# Substitutions in a minibinder against a TetR family regulator

The target is a TetR family transcriptional regulator from Pseudomonadota.

Target sequence: MTIAEPTDSKRKRAPSKRSLATRKRVFDAAEKVFADRGFDGATIRDIATEAGEPVGSVHHHGGGKEALFHRTVARRAAPLSRTRLKALQRLRDDRTLTVETLLSAFIRPFFDLSGEDSSWRDYARLVAFASADDRWQTISQECFDPTAEVFLSEIIKLVPGISRHEAAEGFVFCVSAMLALLTSQGRIGALGGVATTEDRQIQHLIRFCAAGLATRS

Starting binder sequence: MRRLSEEDEDRAIAALALRLEIAADAFADDDGDADFSFSRVFAEVRKLGIRFSPKALRRLRKYVDRALEKHPEYAEELEFLRMYLRFLESDRR

Predicted structure:
Amino acid sequence: MTIAEPTDSKRKRAPSKRSLATRKRVFDAAEKVFADRGFDGATIRDIATEAGEPVGSVHHHGGGKEALFHRTVARRAAPLSRTRLKALQRLRDDRTLTVETLLSAFIRPFFDLSGEDSSWRDYARLVAFASADDRWQTISQECFDPTAEVFLSEIIKLVPGISRHEAAEGFVFCVSAMLALLTSQGRIGALGGVATTEDRQIQHLIRFCAAGLATRS
Amino acid sequence: MRRLSEEDEDRAIAALALRLEIAADAFADDDGDADFSFSRVFAEVRKLGIRFSPKALRRLRKYVDRALEKHPEYAEELEFLRMYLRFLESDRR
Repeated sequence: MTIAEPTDSKRKRAPSKRSLATRKRVFDAAEKVFADRGFDGATIRDIATEAGEPVGSVHHHGGGKEALFHRTVARRAAPLSRTRLKALQRLRDDRTLTVETLLSAFIRPFFDLSGEDSSWRDYARLVAFASADDRWQTISQECFDPTAEVFLSEIIKLVPGISRHEAAEGFVFCVSAMLALLTSQGRIGALGGVATTEDRQIQHLIRFCAAGLATRS
Repeated sequence: MRRLSEEDEDRAIAALALRLEIAADAFADDDGDADFSFSRVFAEVRKLGIRFSPKALRRLRKYVDRALEKHPEYAEELEFLRMYLRFLESDRR
């Protein structure tokens, strides 16, 4: 311990491998519990039980329930947004940017990640909860709006005569439809029977959203 | 949207650079919340970056580049911020 590290004692070493593993279990548990029960229905104790960790460990890695919810949303937002922006940049570079390819660059990464790791389906439910509740507008602004602004800017360029307001509405509808496909397979099956493949559902979603964005009043 | 004065830009960039370093170094590790700390940096960049000149945005991006060299463990977060800053630069042109 050094007196100069009152600044040194504030500066922490990189987390140990064990601490990183515990943090992962805590956030995986939080994601599942919040996805299953929503913010109000979840407790820190539920999350600790799900993680196989003491309540103090959940507090250490996540903070209080509100902070933990925000951090749980933020954890996956960055890799999702990076994947989306990389896909968009490739479309610009290849000069293949259209409304449909733009929507594919936004929509498909979420499904691709969920095919590799089903926990992304829980994340989709968590994002749907966060989007539906005005308490969490700050989370959307911090985690998702920077990427949304980039995609919105391109939609405005691609769709002749669309106002910024119309583009924003249409984009929000597209996001909601994407989340519905991720979270509502049971309901869709109950109403319409079993789909042929997920890829065909995603392609239908993209065409549906593209047609919606082209619609004028 | 009004651009910041050059003096206000310099202060805002210095403050953001400091918050970026703190997020990448101390708060992220100790409080177990790199994702939350970076999401707050992103929000501030979004809020203030709309008002920055392209020159100021390039200066901020250079700070992000240095942070990437120092903190490869946060490459995803920092690369996203860098991509966003490049978008803001091109949108201003």

All structures and binding effects described here are computed, not measured.

(1) Grafting A26→L, S39→L, E79→L and Y84→N onto the starting binder is predicted to loosen its grip. Originally, binder E79 forms a salt bridge with target R82, while binder Y84 rests against target P146 and V150 and hydrogen-bonds to E149. The variant cannot be placed reliably, so the cause is uncertain. The starting binder remains the parent sequence, the best design so far.

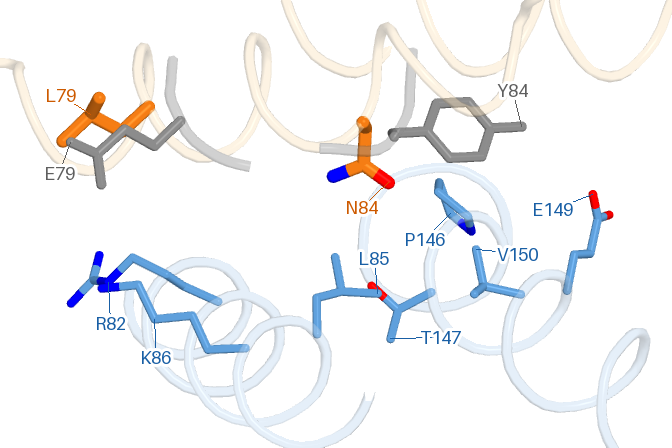
Y84→N and E79→L near target R82, P146, E149 and V150, with old side chains gray, new ones orange and target residues blue. Throughout, dashed lines are the polar contacts of just the one model drawn; the text goes by what most predictions agree on, which may be fewer bonds.

(2) Predicted binding by the D29→G, D33→F, F36→Y, S39→G variant resembles that of the parent sequence, which is retained. In the parent, binder D33 pairs with target R71, and binder F36 lies against target H70 and R71. Phenylalanine cannot keep the salt bridge, which may therefore be dispensable, although no dependable model shows what replaces it.

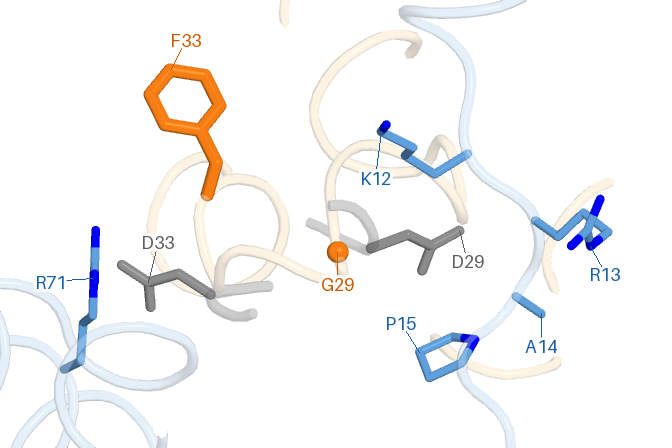
D29→G and D33→F, overlaid on the parent's pose, near target K12, R13 and R71.

(3) The D29→A, F36→V variant is expected to gain affinity and becomes the parent sequence. In binder helix 2, the smaller V36 still meets target H70 and R71, while loop residue 29 gives up a marginal contact with target K12 and R13. The binder shifts: its D30 pairs with target R23, its R40 meets target E142, and its D91 hydrogen-bonds to target S153. Reduced bulk may permit this reseating, but neither substitution is tested alone.

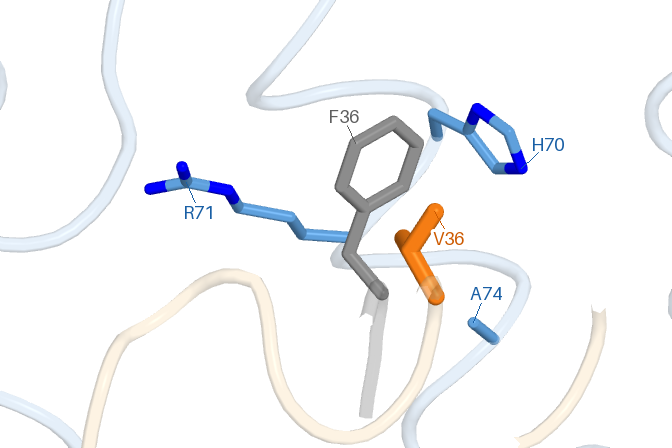
F36→V beside target H70, R71 and A74.

(4) With D33→N, R46→M, E76→D and F87→Y in place, modelled binding is weaker than for the parent sequence. Binder N33 loses the salt bridge to target R71, and binder M46 keeps target P146 but loses D145 and E149. Binder D76 still pairs with target R82. Binder Y87 trades packing against target L85 and Q89 for hydrogen bonds to R92 and E154. Lost charge pairing may contribute, though the pose also moves.

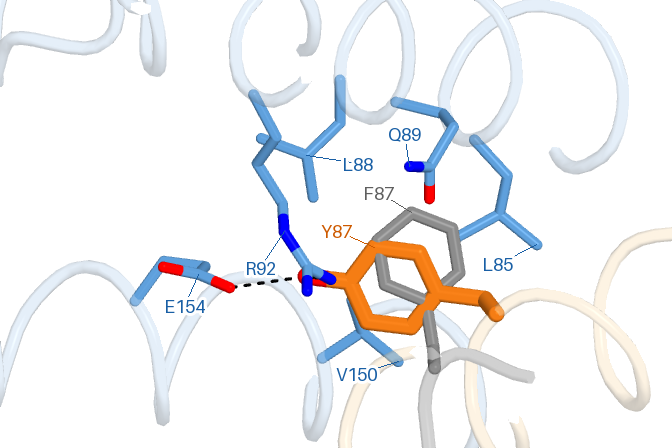
F87→Y among target L85, L88, R92, V150 and E154.

(5) Introducing D30→S, R46→Q, M83→Q and Y84→H is predicted to loosen the parent's grip greatly. Binder D30 and R46 lose the charges that pair with target R23 and E149, respectively. Binder M83 and Y84, which both touch target L85, become more polar. Either kind of change could be costly, but the variant's position is unresolved.

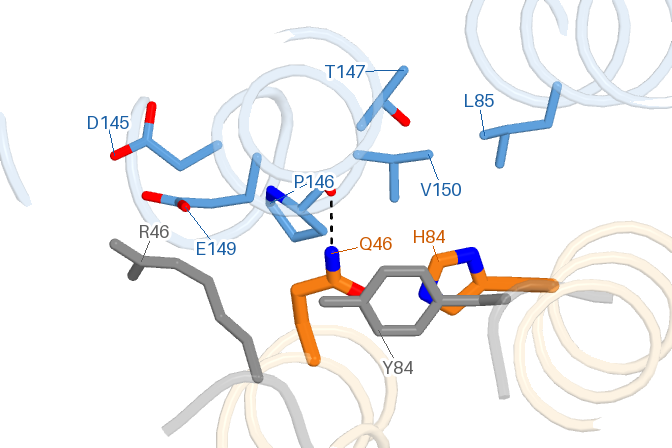
R46→Q and Y84→H near target L85, D145, P146, E149 and V150.

(6) Computed binding by the A29→R, E76→L, F87→L, D91→N variant trails far behind that of the parent sequence. In the parent, binder E76 and D91 pair with target R82 and K157, respectively, and binder F87 nestles among target L85, L88, Q89, R92 and V150. Neutralizing the acids and replacing the ring plausibly undermines helix 4, although no reliable structure confirms this.

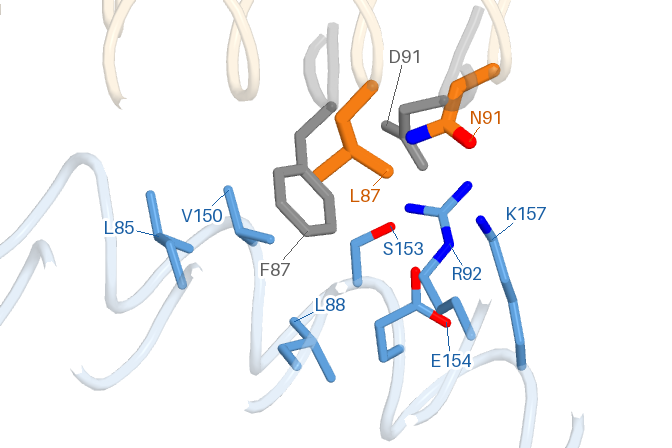
F87→L and D91→N, overlaid on the parent's pose, near target L88, V150, S153 and K157.

(7) The D25→H, G32→Q, M83→Q, F87→K variant is expected to lose much of its affinity. Binder D25 and G32 only graze the target, whereas binder M83 and F87 cover the surface around target L85. Polar replacements probably suit that nonpolar patch poorly, but the new contacts cannot be assigned.

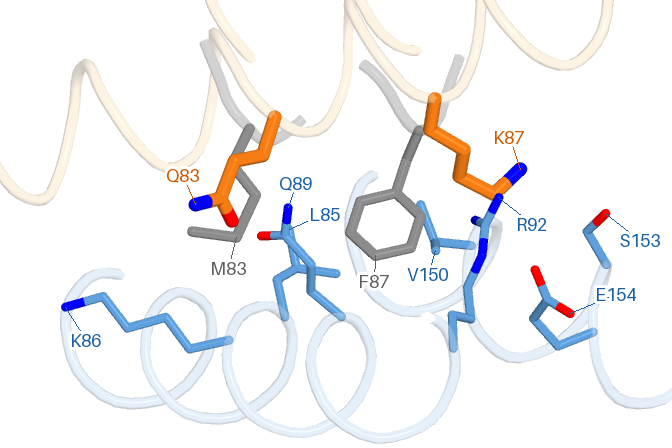
F87→K and M83→Q, overlaid on the parent's pose, near target L85, K86, R92 and V150.

(8) With D33→Y, R46→K, F80→G and Y84→F in place, predicted binding is far weaker than for the parent sequence. Binder F80 normally lies across target A78, S81, R82 and L85. Glycine removes that ring and tends to destabilize helices, making it a plausible cause, but the substitutions come together and yield no trustworthy pose.

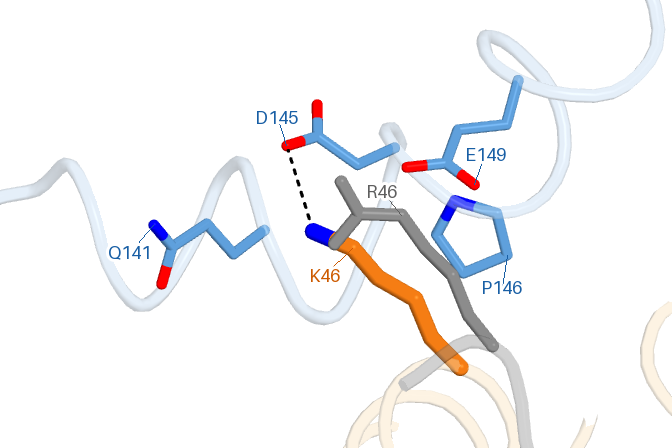
R46→K beside target Q141, D145, P146 and E149.

(9) Grafting V36→L and R46→H onto the parent sequence loosens its modelled grip. Binder L36 touches target H70 and R71, as valine does. Binder H46 still meets target P146 and E149, but loses the contact with D145 and the salt bridge to E149. This acidic patch appears to prefer arginine to the shorter, mostly neutral histidine, although leucine may share responsibility.

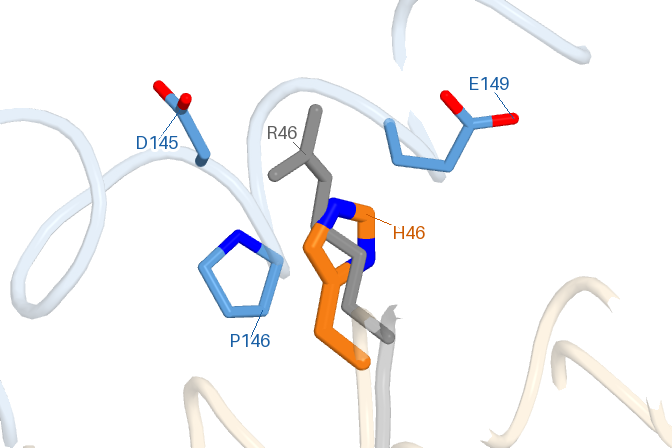
R46→H beside target D145, P146 and E149.

(10) Predicted binding by the D35→E variant surpasses that of the parent sequence, and the substitution is carried forward. Binder E35, in helix 2, keeps its packing against target A74 and R75 and adds a salt bridge to R23, probably through its longer reach. As the pose adjusts, binder F27, E76 and E77 gain contact with target P15, P79 and A78, respectively. Binder D30 relinquishes target R23, and binder D33 and F42 lose some packing.

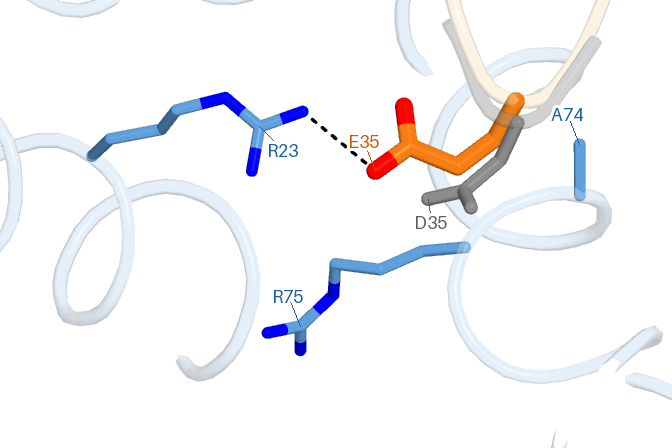
D35→E beside target R23, A74 and R75.

(11) The L16→I, S39→N, A75→E, E76→D variant is expected to gain affinity and becomes the parent sequence. Unlike the alanine it replaces, binder E75 reaches target R82, forming a salt bridge alongside that of binder D76. Binder M83 also gains contact with this arginine. Binder N39 touches target E142 and C143, as serine does, and binder position 16 remains without a steady contact. The added charge pair is a likely contributor, though it is not isolated.

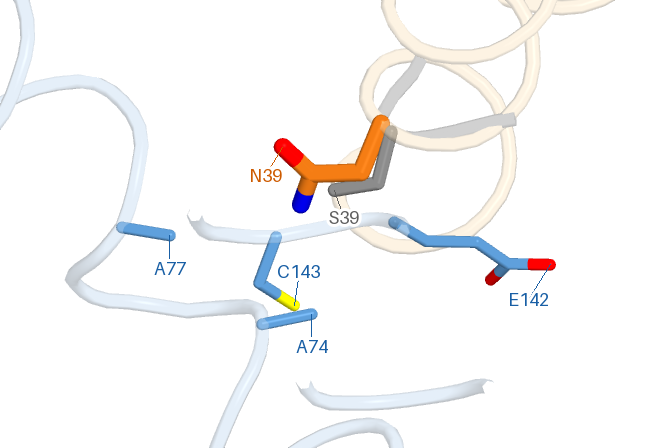
S39→N among target A74, A77, E142 and C143.

(12) With A43→G, Y84→W, R86→Y and F87→E in place, computed binding is far weaker than for the parent sequence. Binder E87 pairs with target R92, but loses L85, L88 and Q89 and sits near the like-charged E154. Binder G43 loses target E142, binder W84 loses target V150, and binder position 86 stays out of steady contact. The new salt bridge apparently cannot offset the lost packing and possible repulsion.

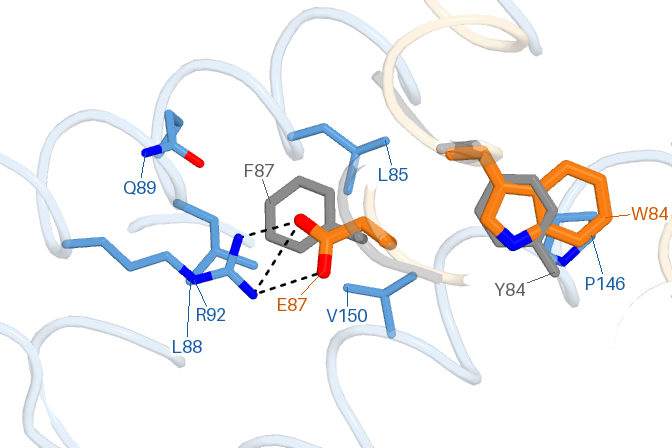
F87→E and Y84→W near target L85, L88, R92, P146 and V150.

(13) Adding A43→E and Y84→Q leaves the predicted grip about unchanged, and the parent sequence is retained. Binder E43 keeps target E142 and adds Q141. Binder Q84 only brushes target L85 and P146, whereas tyrosine rests against P146 and V150. Binder F42 and F80 pick up target P146 and T147, respectively, so the tyrosine may be either dispensable or compensated for.

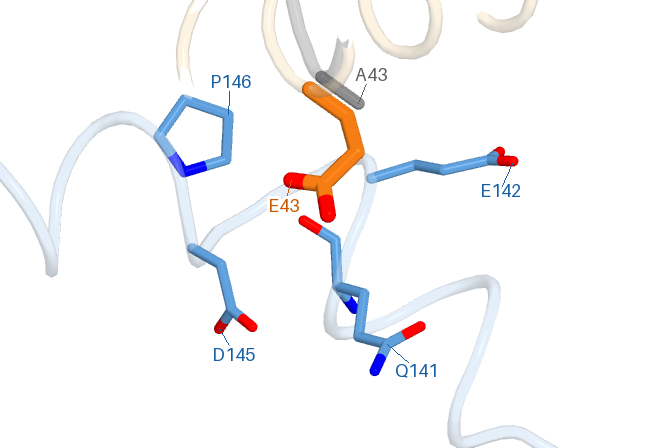
A43→E beside target Q141, E142, D145 and P146.

(14) Modelled binding by the A28→G variant falls far short of that of the parent sequence. Binder A28, in a loop, only skims target K12, R13 and P15, and glycine makes no lasting contact. Elsewhere, binder F80 and M83 lose target R82 and binder A43 loses target E142, while other contacts form. These changes do not readily explain so large a drop; greater loop flexibility is one possibility.

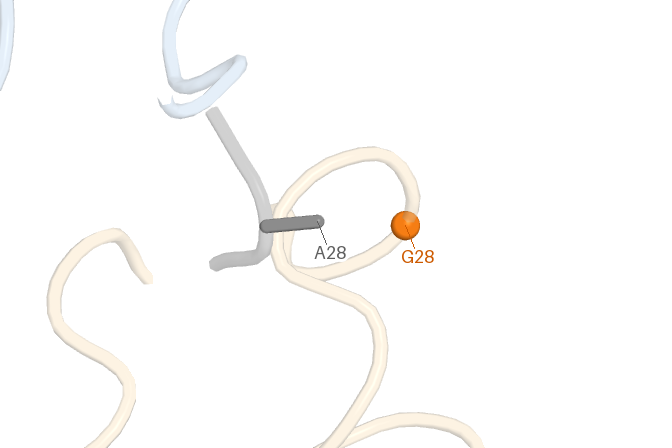
A28→G, with the parent binder overlaid on the variant's pose and no target residue near enough to draw.

(15) The F80→Y variant is expected to lose affinity. Binder Y80 retains target S81, R82 and L85, adds A78 and hydrogen-bonds to T147. Binder D33 and F42 also gain packing, while binder A43 loses target E142. The contacts alone do not account for the decline, but burying a hydroxyl may cost more than its hydrogen bond returns.

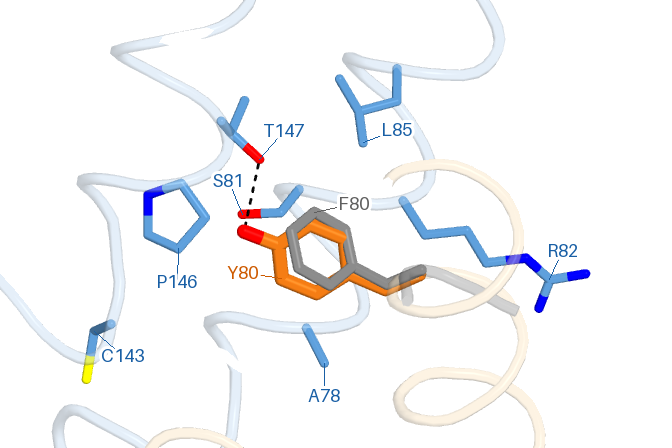
F80→Y among target A78, S81, R82, L85 and T147.

The best design overall is variant 11, which carries L16→I, D29→A, D35→E, F36→V, S39→N, A75→E and E76→D. Its interface is modelled with confidence, and it is predicted to bind far better than the starting binder.

Final binder sequence: MRRLSEEDEDRAIAAIALRLEIAADAFAADDGDAEVSFNRVFAEVRKLGIRFSPKALRRLRKYVDRALEKHPEYEDELEFLRMYLRFLESDRR

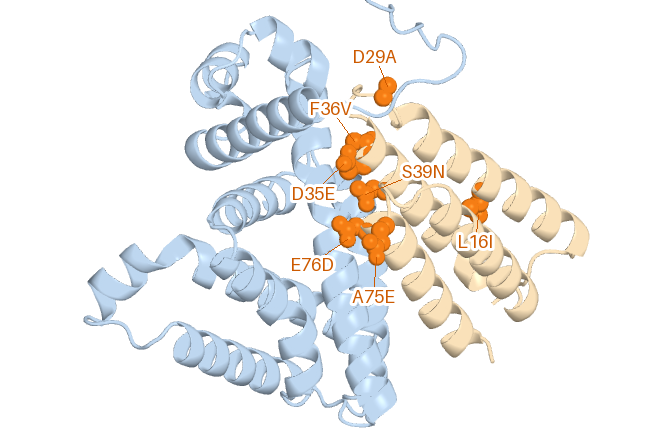
The final complex, with the target pale blue, the binder pale orange and side chains that differ from the start as orange spheres.

The predictions favor a binder that matches this target's charged patches and covers its nonpolar surface, using helices 2 and 4. On helix 2, they favor glutamate at 35 to reach target R23, a compact valine at 36 against target H70 and R71, and arginines at 40 and 46 facing target E142 and E149. On helix 4, they favor acids at 75 and 76 around target R82 and at 91 near target K157, with nonpolar binder F80, M83 and F87 surrounding target L85. Binder Y84 covers target P146 and V150, but glutamine is tolerated there alongside A43→E.

The clearest changes to avoid are glycine at binder position 28 and tyrosine at 80, each tested alone. Every replacement of binder R46, M83 or F87 also accompanies weaker predicted binding, although always with other substitutions. An added hydrogen bond or salt bridge does not guarantee a predicted gain, particularly where it puts a polar group on the target's nonpolar surface.